Student: Which surface of the target does this nanobody cover? The target is a phage ABA sandwich domain-containing protein from Paenibacillus.

Target sequence: MTQVQDMTNQQLNRALAELMGYSIREYMYSFGLINPYGSVLIEIESVDDAWAYAPDYCTDPADSLEVQTAACEVHGELYIWNLAIVQGWVGGTIISRKEAIRIATARPRERAEAAYITLSQALNGADRIDL

Starting nanobody: QVQLVESGGGLVQPGGSLRLSCAASGSEFPIYIMGWYRQAPGEQRESVASMFINGISLYADSVKGRFTISRDNAKNTVALQMNSLKPEDTAVYYCHALEASDDWFESYWGQGTQVTVSS

In silico complex, binder last:
């Protein structure tokens, strides 16, 4: 059972970077952080240190919007529901206008959590939700 | 039309435990989220715990470490194991399900089950 709220910023940032297509290439004495386009961003002696050069989705507003965009491209309405739930949707039949305003001003950590939930659905990018 | 049937509420002493259960029937599409909400007299409804179809869970801060949500996707059931109950947990607990298709989302609610934590 994954409780996303208990993930540290570092854990969540790495999980999102992996979902966004970042990877580690192992060299003889170092590790390279590879972006989704195949470029090496950094070579460094530790895997954990290499991941620290990935985007900071949990705290940086611009980085958090990148994962929001990616999640919305996969399933935008699902992302919106995930974000409402992350923000403590109080129940009802719809997302209210007050809740929509909160969504539009979401904090980076909230966007990161909702994007993680959306993107980790085995990427239902075939336009449907699969189990 | 999704129908939710709740069970497991009752009266319990502080420090006690209860297990709430909810079964969904009649769904035509995946039930994306199942969860629990509660409302005490004179208070606004609040989220307690939610579980997404992929097993990710979210909890209210006030129940973390004491409550555990679990879900059986094959049976469309959700349960809430409530341990170390406090008088502040007294409320009507409602099961929630979000049915999702490509084109729309629909929330369904149970009738509620009373949980009372009192000496």
């Amino acid at each position: 059972m994954t409780q996303v709220q208990d993930m540290t910023n570092q854990q969540l940032n790495r999980a999102l970077a992996e979902l966004m297509g970042y990877s580690i290439r192992e060299y003889m004495y170092s590790f390279g952080l590879i972006n989704p386009y195949g470029s090496v961003l950094i070579e460094i002696e530790s895997v954990d240190d290499a991941w620290a050069y990935a985007p900071d989705y949990c705290t940086d507003p611009a980085d958090s919007l990148e994962v929001q965009t990616a999640a919305c491209e996969v399933h935008g309405e699902l992302y919106i529901w995930n974000l409402a739930i992350v923000q403590g949707w109080v129940g009802g039949t719809i997302i209210s206008r007050k809740e929509a305003i909160r969504i539009a001003t979401a904090r980076p950590r909230e966007r990161a959590e909702a994007a993680y939930i959306t993107l980790s659905q085995a990427l239902n990018g075939a336009d449907r939700i699969d189990l | 039309q999704v129908q939710l049937v709740e069970s497991g509420g009752g009266l319990v002493q502080p420090g006690g435990s209860l297990r709430l259960s909810c079964a969904a029937s009649g769904s035509e599409f995946p039930i994306y989220i199942m969860g629990w909400y509660r409302q005490a007299p004179g208070e606004q409804r609040e989220s307690v715990a939610s579980m997404f179809i992929n097993g990710i869970s979210l909890y209210a801060d006030s129940v973390k470490g004491r409550f555990t949500i679990s879900r059986d996707n094959a049976k469309n059931t959700v349960a809430l194991q409530m341990n170390s109950l406090k008088p502040e947990d007294t409320a009507v607990y409602y099961c929630h399900a979000l049915e999702a298709s490509d084109d729309w989302f629909e929330s369904y609610w149970g009738q509620g089950t009373q949980v009372t934590v009192s000496s």

Tutor: CDR2 lies along the target's N-terminal stretch, M1 to D6, and against helical residues including I85, V86, Y116 and I117. CDR1 reaches L78, N82 and Q121, CDR3 covers the area around W81, and the framework meets the loop around V90. Numbering is sequential along each chain, with no antibody scheme, and every mutation is in the nanobody. All the structures and binding changes here come from computation, not measurement.

Student: What does G55->Y + I56->K do? In CDR2, G55 only grazes target M1 and T2, while I56 packs against V4, Y116 and I117.

Tutor: Predicted binding is far weaker, and no reliable pose emerges. A charged lysine may suit that nonpolar patch poorly, or tyrosine may crowd the turn, but the two cannot be separated.

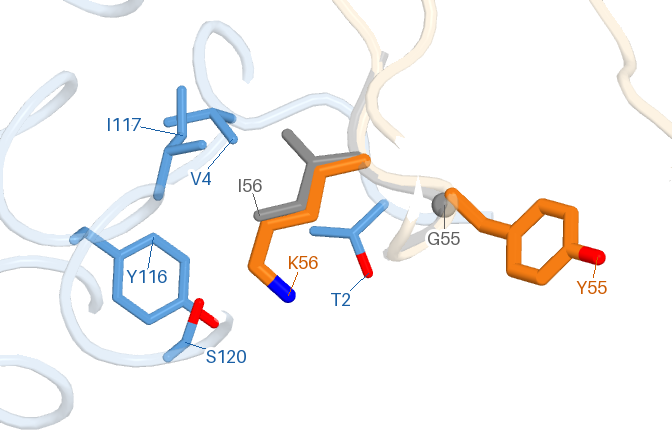
I56->K + G55->Y near target V4, Y116 and I117, with old side chains gray, new ones orange and target residues blue. Throughout, dashed lines are the polar contacts of just the one model drawn; the text follows the consensus of the predictions, so the two can differ.

Student: And I56->M + Y59->L? Y59, also in CDR2, rests on target Q3 and hydrogen-bonds to Q5 through its backbone.

Tutor: Predicted affinity is essentially unchanged, so the starting sequence remains the working design. M56 keeps Y116 and I117 but loses V4, and L59 keeps the contacts of Y59. A backbone bond needs no particular side chain, which may explain that tolerance.

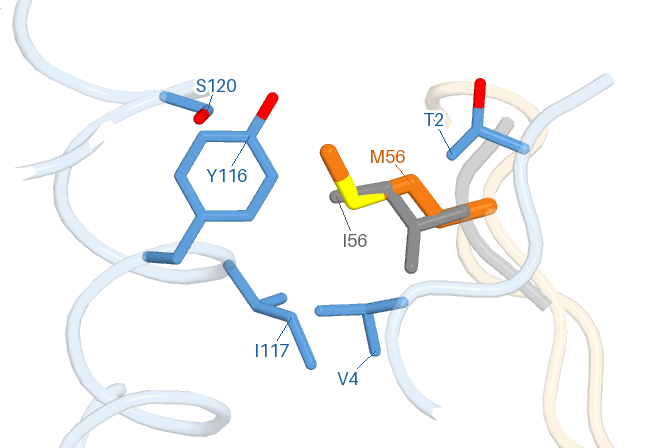
I56->M beside target V4, Y116 and I117.

Student: What about I53->S + F105->V? I53 in CDR2 touches target L131, and F105 in CDR3 lies against H75, E77, L78 and W81.

Tutor: This variant ranks higher and becomes the working design. S53 only brushes Q121, and V105 retains E77 and W81. Elsewhere, nanobody S57 gains a backbone bond to target V4, and Y32 one to Q121. Smaller side chains may let the loops settle better, though neither mutation can be credited alone.

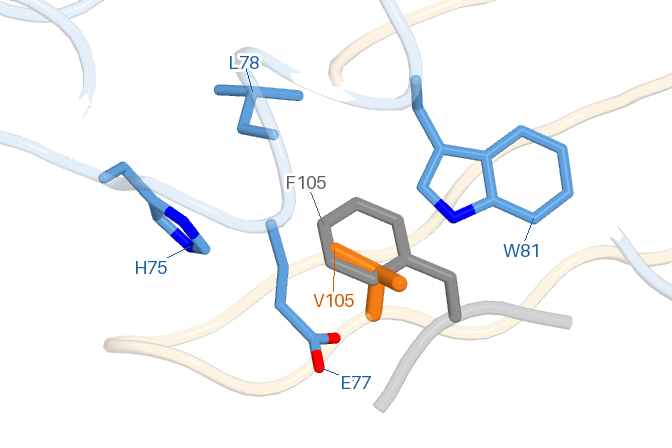
F105->V beside target H75, E77, L78 and W81.

Student: How does I56->Y + S101->Y fare? I56 sits on the V4, Y116 and I117 patch, and S101 in CDR3 hardly reaches target H75.

Tutor: It is expected to reduce affinity greatly. Y56 touches M1 and hydrogen-bonds to Y116, and the backbone of Y101 bonds to H75. But the pose shifts, Y56 leaves V4 and I117, and nanobody I33 loses I85. The added bulk may displace more than the new bonds repay.

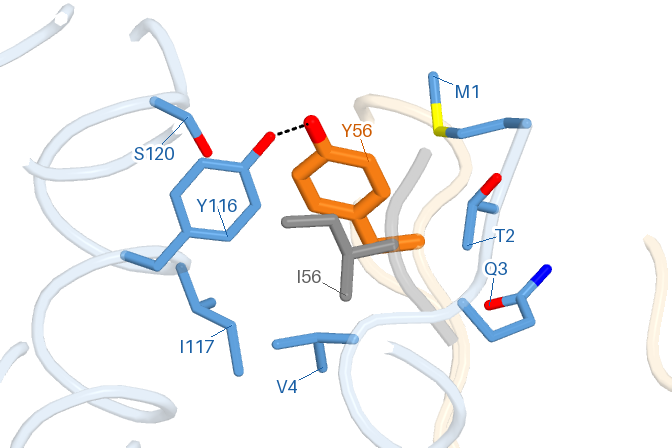
I56->Y with target M1, V4, Y116 and I117.

Student: What happens with L58->Y? In the working design, this CDR2 leucine packs on target Q5.

Tutor: Predicted affinity is much higher, and the working design takes on Y58. The pose shifts, the ring contacts V4, Q5, I85 and V86, and the side chain hydrogen-bonds to E113. Nanobody S50 and F52 also come against I85. Tyrosine seems to supply both a flat face for the nonpolar residues and a hydroxyl for the glutamate.

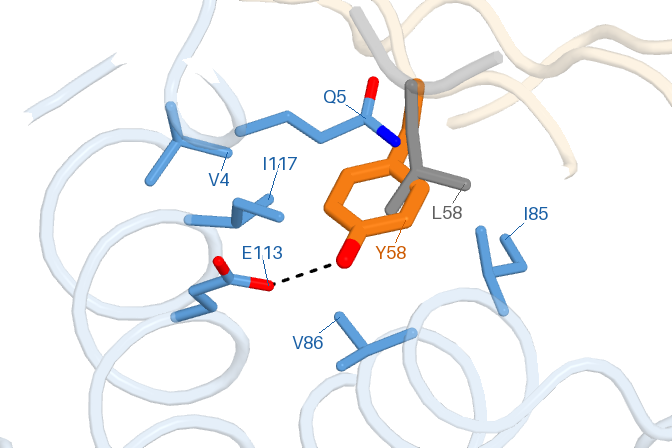
L58->Y among target V4, Q5, I85, V86 and E113.

Student: Then Y58->H + V105->P? Y58 has the contacts you just described, and V105 now touches target E77.

Tutor: That pair ranks far lower. H58 hydrogen-bonds to Q5 and keeps V86 but loses V4, I85 and E113, while P105 touches E77 and W81. The shorter ring probably cannot span the site, although proline may also strain CDR3.

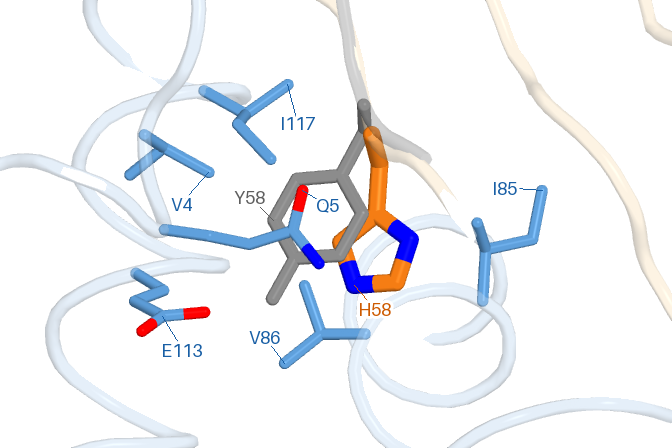
Y58->H among target V4, Q5, I85, V86 and E113.

Student: What of G55->A + I56->L? At this point G55 has no stable target contact, and I56 packs on I117.

Tutor: The pair is predicted to strengthen binding, and both join the working design. A55 makes a backbone-to-backbone hydrogen bond with T2, L56 packs against V4 and Y116, and nanobody M51 and S57 pick up M1. Alanine may steady the turn while leucine fits the patch better, but their shares are unknown.

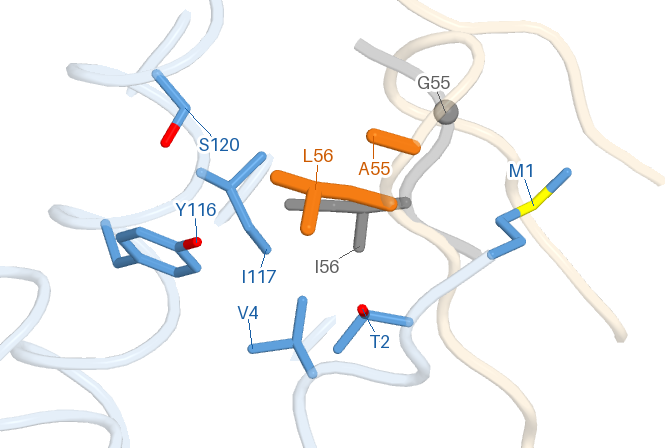
I56->L + G55->A beside target M1, T2, V4 and Y116.

Student: Does Y32->S change anything? This CDR1 tyrosine lies against target L78 and Q121, with a backbone bond to Q121.

Tutor: It ranks about level, and Y32 stays. Serine keeps the L78 contact and the backbone bond, suggesting that the ring adds little.

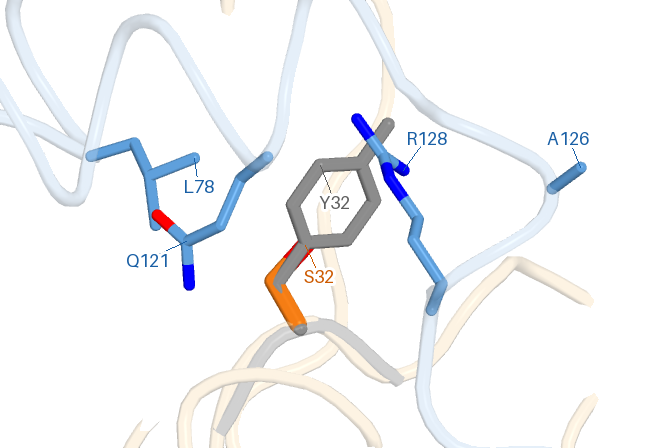
Y32->S near target L78 and Q121.

Student: And S107->D, where the CDR3 serine touches target W81?

Tutor: Predicted binding is weaker. D107 still touches W81, while nanobody Y58 loses V4 and I85. A carboxylate may be costly to shield from water beside tryptophan, but the local contacts do not settle the cause.

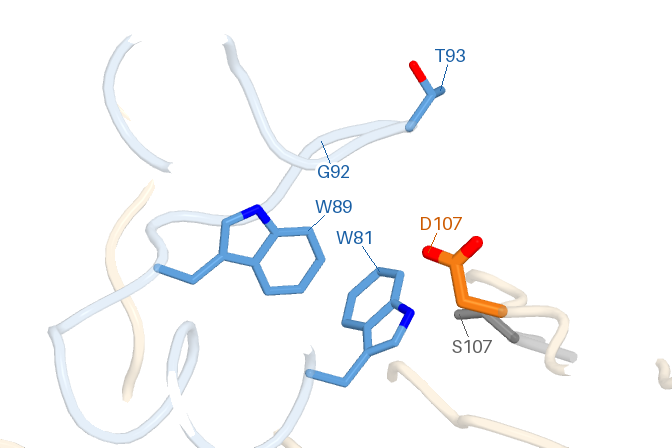
S107->D near target W81 and W89.

Student: How about Y58->A + Y59->F? Y58 links target V4, Q5, I85, V86 and E113, and Y59 meets Q3 and Q5.

Tutor: Predicted affinity is much lower. F59 preserves the contacts of Y59, whereas A58 only skims V4, Q5 and I85 and has no bond to E113. Removing the ring at 58 is the likelier cause.

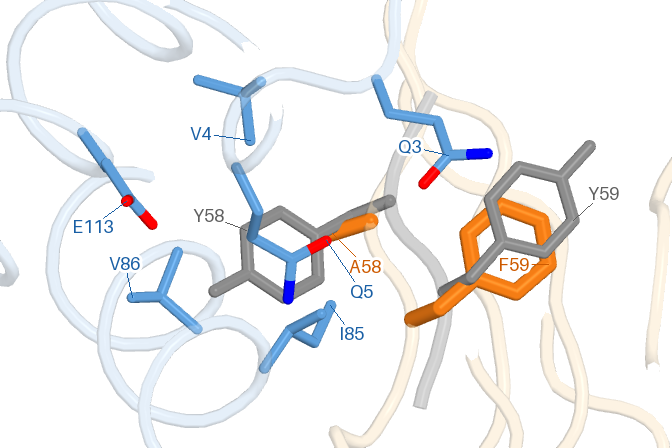
Y58->A + Y59->F with target Q3, V4, Q5, I85, V86 and E113.

Student: What if that same tyrosine changes alone, as Y58->W?

Tutor: The variant ranks lower. W58 packs on target V4, Q5, V86 and G88, but misses I85 and the E113 bond. Apparently a larger ring cannot replace tyrosine's shape and hydroxyl.

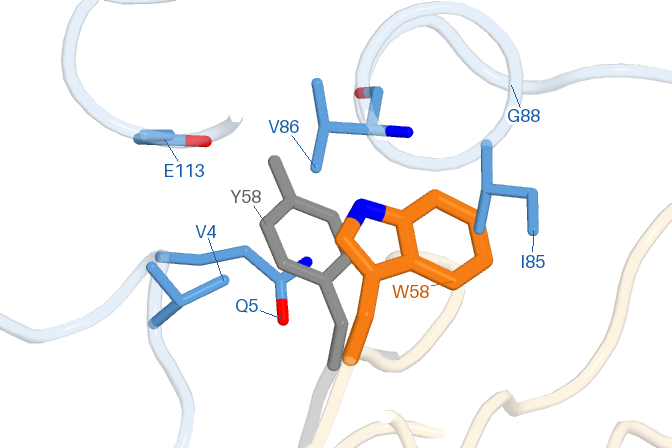
Y58->W among target V4, Q5, I85, V86, G88 and E113.

Student: And L56->H + Y58->N? L56 rests on target V4 and Y116, and Y58 reaches from V4 across to I85 and E113.

Tutor: This is predicted to weaken binding severely, leaving no trustworthy pose. Both mutations put polar groups where nonpolar surfaces met, a plausible cause that cannot be pinned on either one.

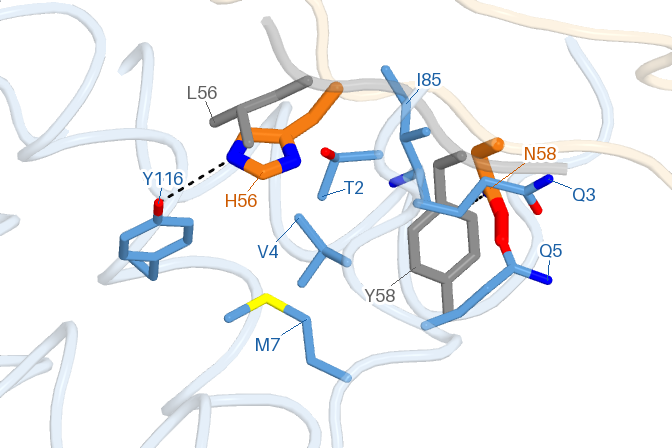
L56->H + Y58->N near target V4, Q5, I85 and Y116.

Student: What does I31->F + L56->I do? I31 in CDR1 packs on target L131, and L56 on V4 and Y116.

Tutor: It is expected to reduce affinity. The pose moves, F31 merely grazes A126, and I56 contacts Y116 and I117 without V4. Nanobody Y32 also loses L78 and Q121. Phenylalanine may unseat CDR1, though reverting position 56 could contribute.

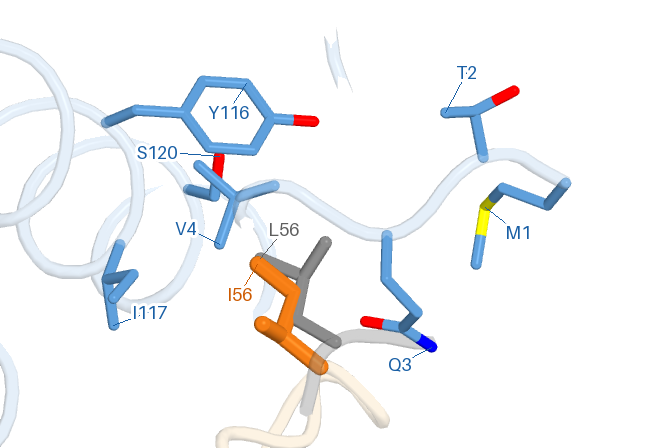
L56->I beside target V4, Y116 and I117.

Student: How does Y58->M compare, replacing the ring that packs against the target and bonds to E113?

Tutor: Predicted affinity is lower. M58 keeps Q5 and V86 but gives up V4, I85 and E113. A flexible nonpolar chain seems to do only part of the job.

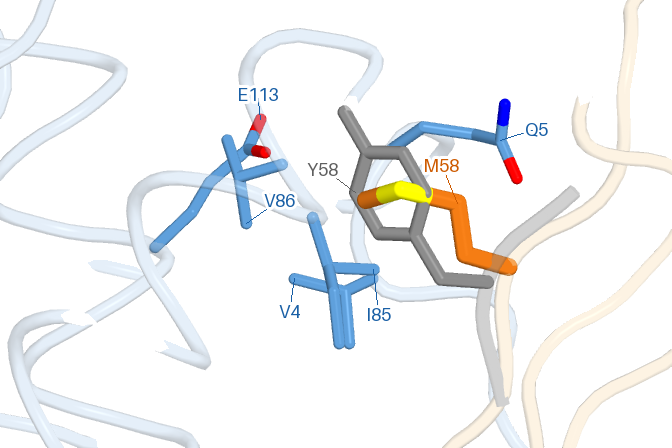
Y58->M among target V4, Q5, I85, V86 and E113.

Student: And Y58->S at the same site?

Tutor: Predicted binding is much weaker. S58 scarcely touches target Q5. Serine has a hydroxyl, but is presumably too short to carry it to E113 or fill the space.

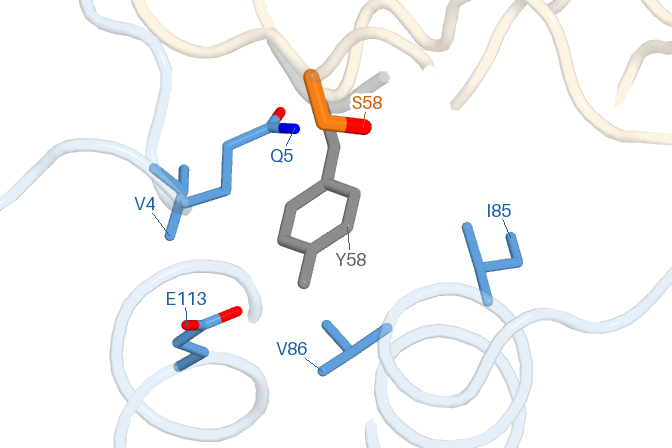
Y58->S among target V4, Q5, I85, V86 and E113.

Student: What about M51->Y? That CDR2 methionine packs on target M1.

Tutor: It ranks lower. Y51 keeps M1 and adds I129, but nanobody F52 loses N82 and its backbone bond to Q121, and I31 loses L131. The ring may gain its contact by disturbing its neighbors.

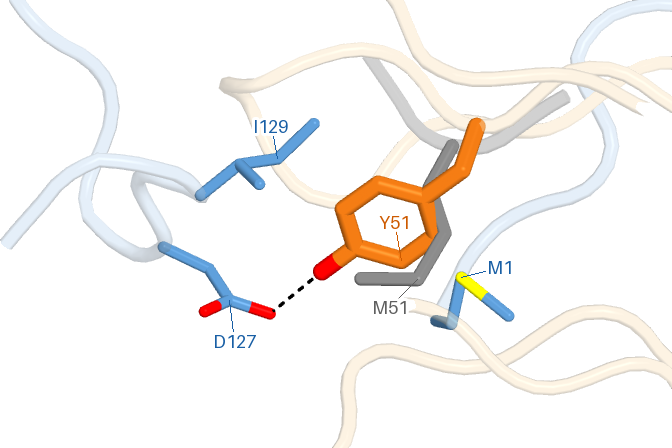
M51->Y near target M1, D127 and I129.

Student: And Y59->W + D103->G? Y59 meets target Q3 and Q5, while D103 in CDR3 only brushes H75 and E77.

Tutor: The pair is expected to reduce affinity sharply. Both new residues keep the old contacts, so these do not explain it. Farther away, nanobody I31, M34 and S50 lose target L131, I129 and I85, respectively. Glycine might loosen CDR3, or tryptophan might disturb the fit.

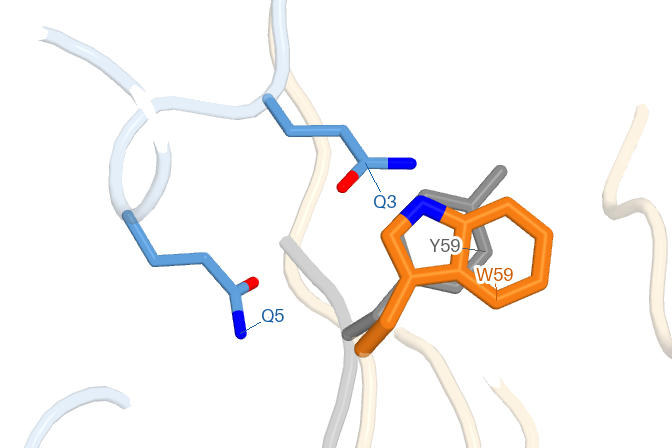
Y59->W beside target Q3 and Q5.

Student: Which design comes out best overall?

Tutor: The one carrying I53->S + G55->A + I56->L + L58->Y + F105->V. It ranks far higher than the start, and its interface is predicted with confidence.

Final nanobody: QVQLVESGGGLVQPGGSLRLSCAASGSEFPIYIMGWYRQAPGEQRESVASMFSNALSYYADSVKGRFTISRDNAKNTVALQMNSLKPEDTAVYYCHALEASDDWVESYWGQGTQVTVSS

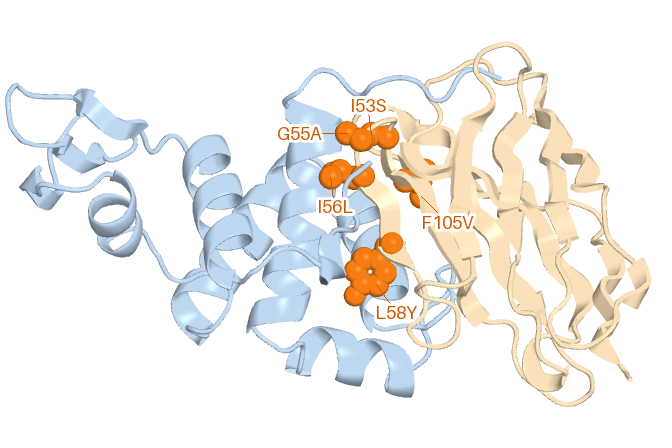
The whole final complex, with the target pale blue, the nanobody pale orange and side chains that differ from the start as orange spheres.

Student: So what does this target want from a binder?

Tutor: The predictions most clearly favor tyrosine at nanobody position 58, packing on target V4, Q5, I85 and V86 and bonding to E113. Leucine, methionine, tryptophan and serine there all rank lower. They also favor a medium-sized aliphatic residue at 56, against V4 and Y116, with leucine best alongside A55, although 56 never changes alone.

The backbone at 55, 57 and 59 hydrogen-bonds to the target's N-terminal stretch, while F52 packs between N82, I85, I117 and Q121. The smaller S53 and V105 are favored as a pair, and position 32 accepts serine about as well as tyrosine.

The predictions argue against aspartate at 107, tyrosine at 51 and, above all, a small residue at 58. Less certainly, because those mutations come in pairs, they disfavor charged or aromatic side chains at 56. Added bulk is best avoided wherever it costs the contacts around it.